Q: What surface does this nanobody cover on its target, an AraC family transcriptional regulator from Bacillota?

Target: MLRCFKNITGQSPFEYLKNYRLRNTAYMIKNTSDSINAICGLCGFDDHSYFSKAFKEAYGCSPRDFRK

Starting nanobody: QVQLQESGGGLVQAGGSLRLSCAASERTFSIILMGWFRQGPGKEREFAAAINDTGDFIYYADSVKGRFTISRDNDKNTVYLQMNSLKPDDTAVYYCAAESPVRLSGSNEESVFGYWGQGTQVTVSS

Here is the predicted structure of the unmutated complex.
Amino acid sequence: MLRCFKNITGQSPFEYLKNYRLRNTAYMIKNTSDSINAICGLCGFDDHSYFSKAFKEAYGCSPRDFRK
Amino acid sequence: QVQLQESGGGLVQAGGSLRLSCAASERTFSIILMGWFRQGPGKEREFAAAINDTGDFIYYADSVKGRFTISRDNDKNTVYLQMNSLKPDDTAVYYCAAESPVRLSGSNEESVFGYWGQGTQVTVSS
């Protein structure tokens, strides 16, 4: 039941935009040489700690490891 | 900057229907989220509906689910709100809104909508 609640909140306009921006960061990490911090800011995340946590939840690894 | 212009408001009897339109001043294909908000007399502005650029993400406030339908035509740079089974409580100024650059952080989940139209009045009478 809590998982269904999570999905509902994950589909709010805020959650949708967050996941959309995370996909943009993943693309830039794989396809550019920009630093992780630069990518974070360019894609609309102001808090690197929040970004890293959100990215890891979505992709299963840190942004830095994703680039490897 | 995006300028948004709503149209289609007016007076309608309870149970009736209206279709609102929101034309953007320039191409909106780079704007992911667009939506509708409303502000009734003496009330705070509240969210009604949102849609993404492809139409495969749509989100409604509980108060309008099943009665309102949001749609988007990117070729015309226009977002629509079809309002059916209207009630007097739906009386409000309806605002079109679009995503703007907003910084995401873990401590603040503020609205991601930063571009706004002037609003169009919808009045539902008994």

A: It covers a largely hydrophobic helical face, including the target's Pro13, Phe14, Tyr16, Leu17 and Arg21, and the loop from Gly44 to Asp46. Numbering is sequential along each chain, not by an antibody scheme. All structures and binding changes here are computed, not measured.

Q: What do F57Y in CDR2 and L104E in CDR3 do?

A: Predicted binding is about unchanged, so the starting design remains the current lead. Tyr57 adds hydrogen bonds to the backbone of the target's Gln11 and Ser12, but charged Glu104 gives up leucine's packing on Phe14, Lys18 and Phe45. The pose shifts and the binder's Glu99 loses its salt bridge to Arg21. Gains and losses may cancel.

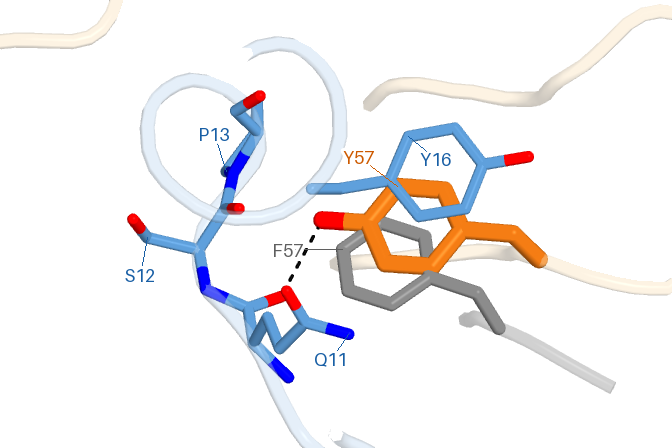
F57Y beside target Gln11, Ser12, Pro13 and Tyr16, with the old side chain gray, the new orange and the target blue. Only one of the repeated predictions is pictured each time, with dashes for its possible hydrogen bonds; some don't hold up in repeat predictions, and the text doesn't count them.

Q: And F57L with V112T?

A: This variant is predicted to bind more weakly. Its placement is uncertain, but it removes a ring from the target's Pro13 and Tyr16 and makes CDR3 position 112, which lay against Phe14 and Leu17, more polar.

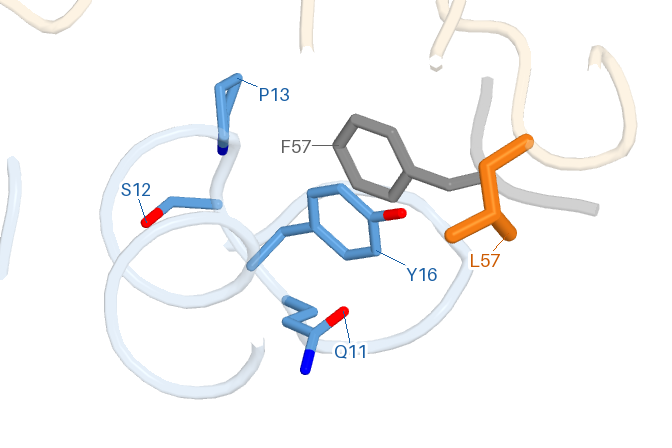
F57L with target Gln11, Pro13 and Tyr16.

Q: What about F57D, V102S and S105G?

A: They are predicted to diminish binding, with no reliable pose. Aspartate plausibly suits the target's Pro13 and Tyr16 poorly, though the two CDR3 mutations could contribute.

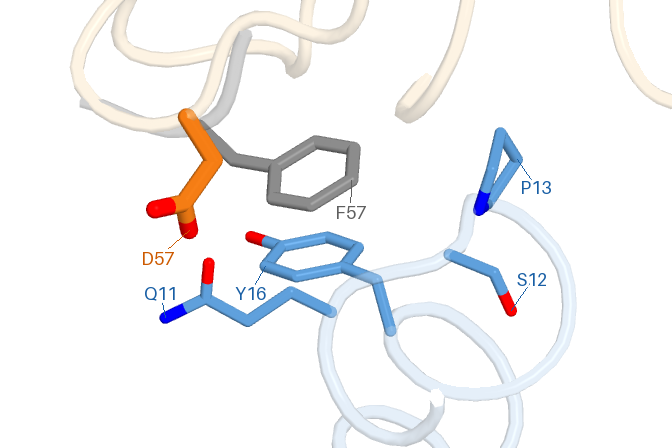
F57D overlaid on the earlier pose, near target Pro13 and Tyr16.

Q: How does F57P with G106I fare?

A: It is predicted to bind more weakly. No dependable structure emerges, but proline removes the aromatic ring, and both mutations restrict the binder's backbone.

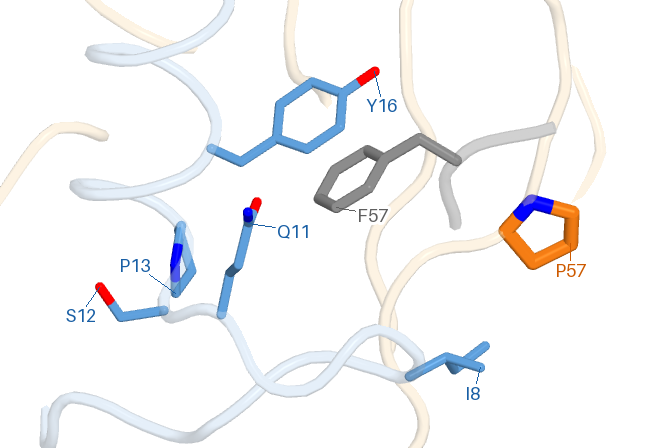
F57P near target Ile8, Pro13 and Tyr16.

Q: Suppose we combine L33F, F57H, S100A and R103K?

A: The set is predicted to diminish binding. It alters two binder residues resting on the target's Pro13 and Tyr16, plus the arginine paired with Asp46. Without a trustworthy pose, the cause stays open.

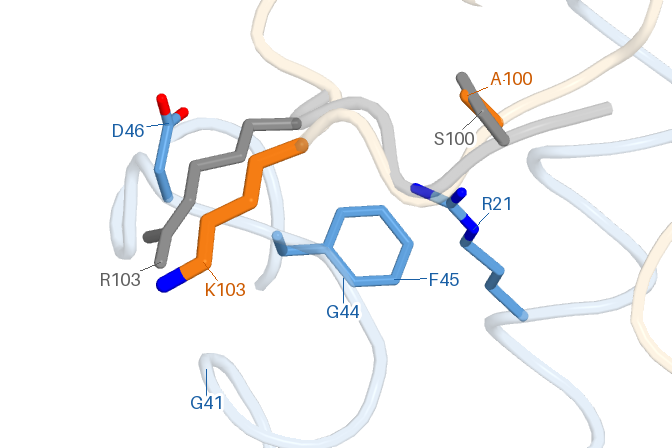
R103K and S100A with target Arg21 and Asp46.

Q: And I32Y, L33E, F57W and F113Y?

A: The variant is predicted to bind more weakly, and its position is unclear. Three side chains grow, while CDR1 gains a charge where Leu33 met the target's Pro13 and Tyr16. Crowding or a buried charge could be responsible.

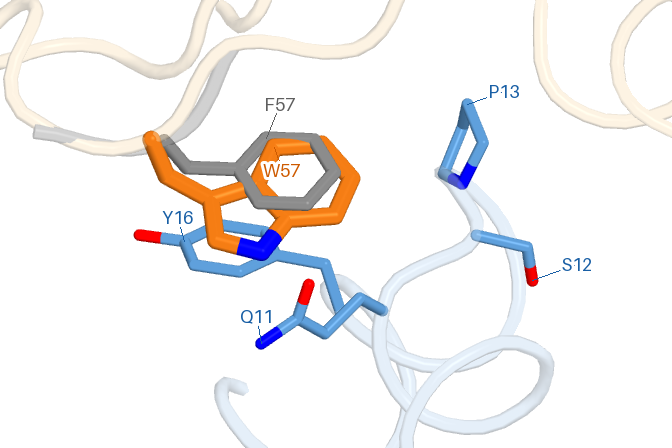
F57W overlaid on the earlier pose, beside target Pro13 and Tyr16.

Q: What follows from E99D, V102L and F113L in CDR3?

A: They are predicted to diminish binding. The geometry is unresolved, but shorter Asp99 may struggle to reach the target's Arg21, and Leu113 offers Pro13 no ring.

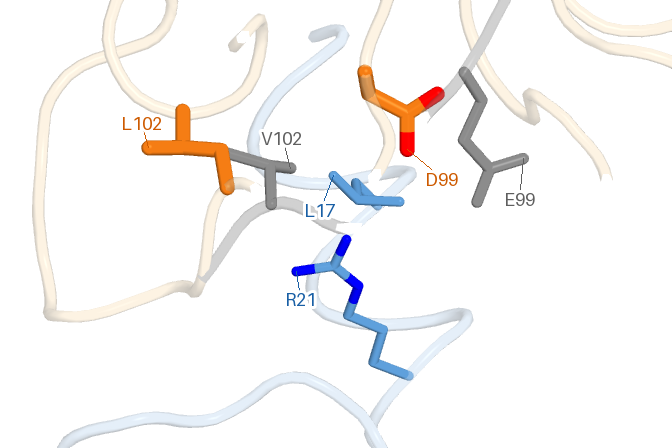
E99D and V102L with target Leu17 and Arg21.

Q: What about N52Q with F57L?

A: This pair is predicted to bind more weakly, without a settled pose. The binder's Asn52 hydrogen-bonds to the target's Tyr16 and Phe57 leans against it, so both mutations may disturb that contact.

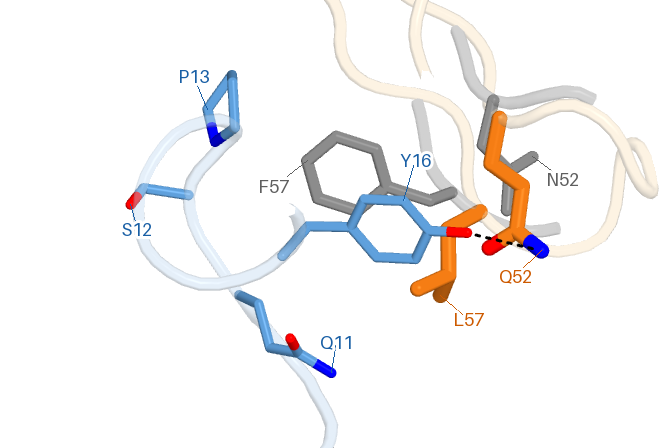
F57L and N52Q around target Pro13 and Tyr16.

Q: And F57Y, Y59F, R103K and L104F?

A: Together they are predicted to boost binding, and this becomes the current lead. Tyr57 again bonds to the target's backbone, and Phe59 keeps tyrosine's contacts. Lys103 trades the Asp46 salt bridge for a hydrogen bond to Gly41's backbone. Phe104 retains leucine's contacts and adds Leu17 and Arg21, suggesting it fills this hydrophobic patch better, though no mutation is tested alone.

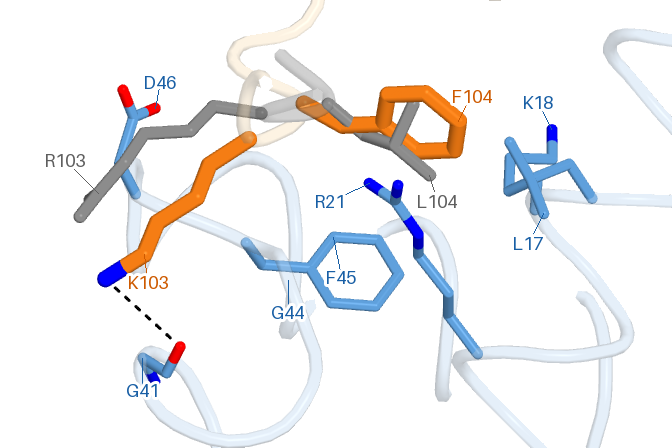
L104F and R103K among target Leu17, Arg21, Gly41 and Asp46.

Q: From there, what do F59V and V112F do?

A: The variant is predicted to bind more tightly and becomes the current lead. Val112 touched only the target's Phe14, whereas Phe112 also reaches Phe5, Pro13 and Leu17. Smaller Val59 keeps only Pro13, while the binder's framework residues Phe37 and Phe47 now meet Phe5, and Phe47 also meets Ile8. The larger hydrophobic cluster probably explains the gain.

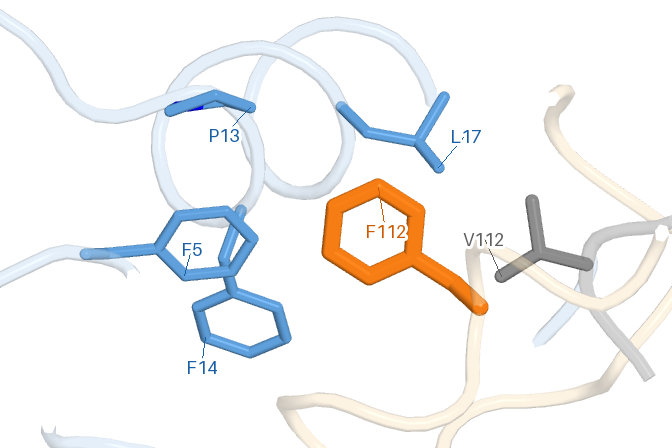
V112F with target Phe5, Pro13, Phe14 and Leu17.

Q: How about A50Y, Y57F and E110R?

A: They are predicted to diminish binding sharply. No pose is convincing, but Phe57 lacks the hydroxyl for bonding to the target's backbone, Tyr50 may crowd Pro13, and position 110 reverses charge.

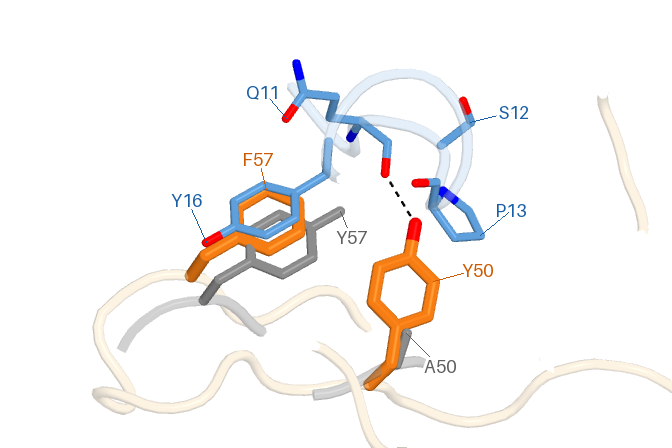
Y57F and A50Y near target Gln11, Ser12 and Pro13.

Q: And F104A with F112M?

A: This variant is predicted to bind far more weakly. Ala104 touches only the target's Asp47, losing its hydrophobic partners and its backbone bonds to Gly44 and Asp46. Met112 keeps Phe14 and Leu17 but loses Phe5 and Pro13. The two rings appear to anchor CDR3.

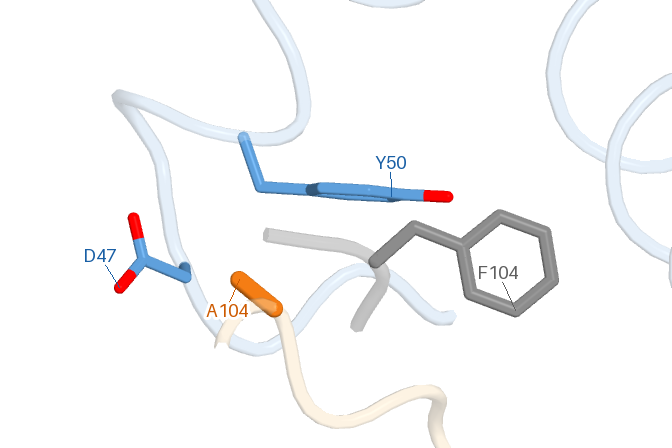
F104A near target Asp47 and Tyr50, with the old binder overlaid on the new pose.

Q: What of Y57N, S105A, G106K and E109M?

A: They are predicted to diminish binding greatly. The arrangement is uncertain, but the ring against the target's Pro13 and Tyr16 is gone, and the binder's Glu109, which met Phe14, is replaced.

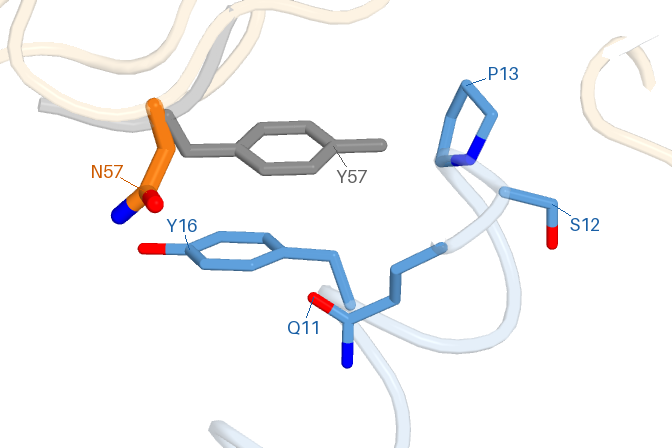
Y57N overlaid on the earlier pose, by target Pro13 and Tyr16.

Q: And Y57F, F104L and E109P?

A: The result is predicted to bind much more weakly, with no credible pose. Two mutations undo the hydroxyl and ring gained earlier, and proline may distort CDR3.

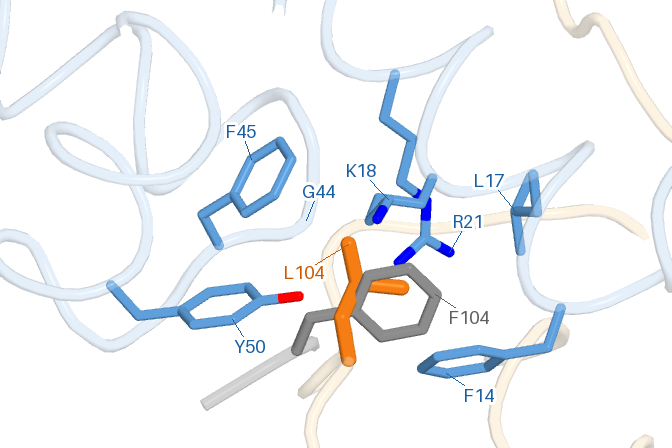
F104L among target Phe14, Leu17, Lys18 and Phe45.

Q: What happens with V102I, F112L and F113L?

A: They are predicted to diminish binding. Ile102 preserves the backbone bond to the target's Arg21, but Leu112 keeps only Phe14 of four partners, and Leu113 holds Phe5 while losing Pro13. Leucine seems too small to cover this surface.

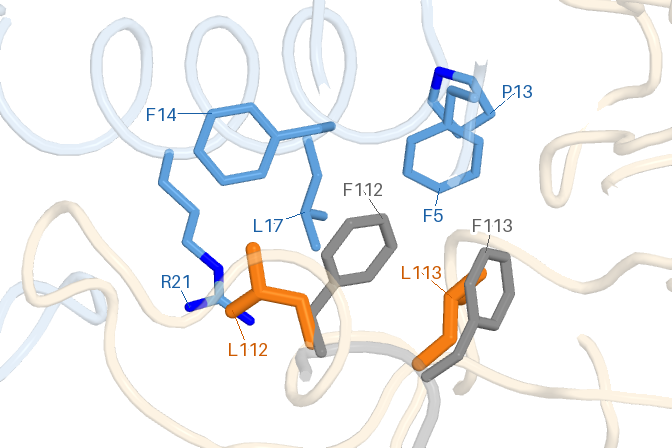
F112L and F113L with target Phe5, Pro13, Phe14 and Leu17.

Q: And Y57N, F104S, S105K and G106Q?

A: This variant is predicted to bind far more weakly. Asn57 keeps the bond to the target's Gln11 but not Ser12, and Ser104 abandons the hydrophobic patch for Asp47. Lys105 and Gln106 contribute little contact. The pose shifts and the framework leaves Phe5, consistent with a lost anchor.

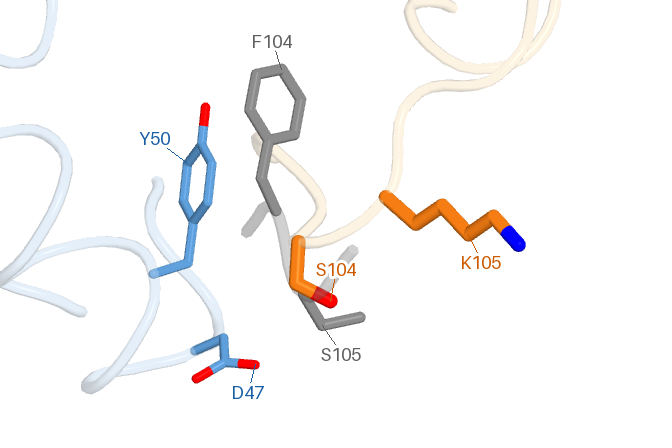
F104S and S105K near target Asp47 and Tyr50, with the old binder overlaid on the new pose.

Q: What about K103R with G106S?

A: The pair is predicted to diminish binding. Arg103 keeps lysine's contacts and restores the salt bridge to the target's Asp46, while Ser106 only grazes Asp47 and Tyr50. The contacts do not explain the loss.

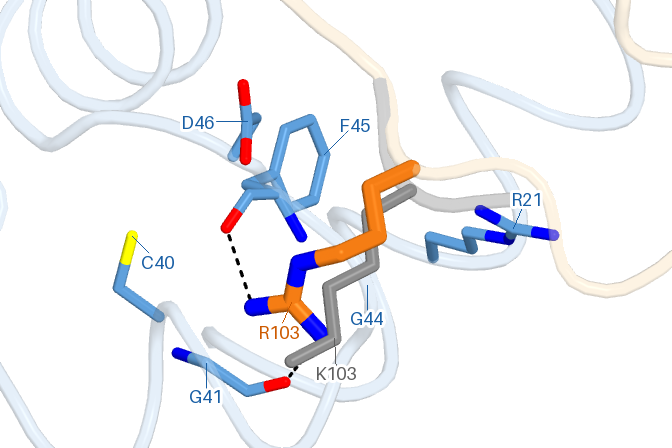
K103R with target Gly41, Gly44, Phe45 and Asp46.

Q: And S100D, V102L and E110D?

A: They are predicted to boost binding, giving a new current lead. Asp110 settles against the target's Cys4 and Phe5, where glutamate merely brushed Met1 and Leu2. Backbone bonding to Arg21 passes from binder position 102 to Asp100 and Lys103, which releases Gly41. The binder's Leu33 gains Leu17, and Val59 gains Ile8. The benefit may come from this overall resettling.

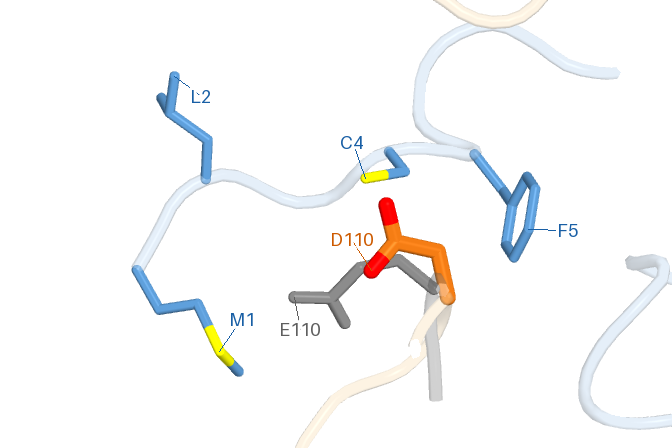
E110D with target Met1, Leu2, Cys4 and Phe5.

Q: Which design is best overall?

A: That last variant, carrying F57Y, Y59V, S100D, V102L, R103K, L104F, E110D and V112F. It is predicted to bind far more tightly than the start, with moderate confidence in the interface.

Final nanobody: QVQLQESGGGLVQAGGSLRLSCAASERTFSIILMGWFRQGPGKEREFAAAINDTGDYIVYADSVKGRFTISRDNDKNTVYLQMNSLKPDDTAVYYCAAEDPLKFSGSNEDSFFGYWGQGTQVTVSS

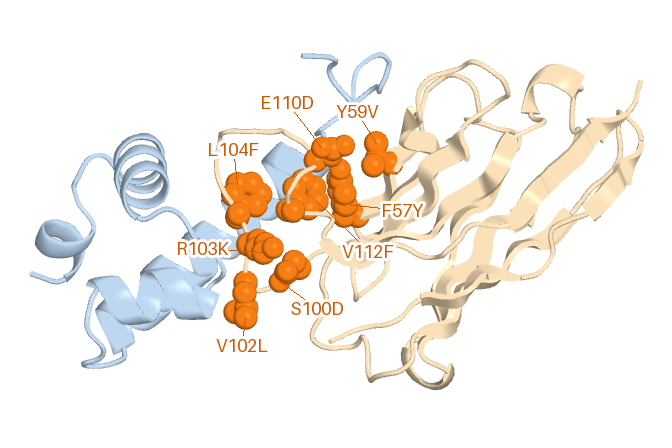
The final complex, with the target pale blue, the binder pale orange and mutated side chains as orange spheres.

Q: What does this target want from a binder?

A: The predictions favor aromatic cover for its hydrophobic face: Phe104 against the target's Phe14, Leu17, Lys18 and Phe45, and Phe112 against Pro13, Phe14 and Leu17. At binder position 57 they favor tyrosine, whose ring meets Pro13 and Tyr16 while it bonds to the neighboring backbone. Position 59 can be small and hydrophobic.

Around that core, the best design keeps Asn52 bonded to the target's Tyr16, Glu99 paired with Arg21, and CDR3 backbone bonds to Gly44 and Asp46. Since mutations always came in groups, individual preferences remain inferences. The predictions argue against shrinking the rings at binder positions 57, 104, 112 and 113, putting polar side chains on the hydrophobic patch, or assuming that an extra salt bridge will help.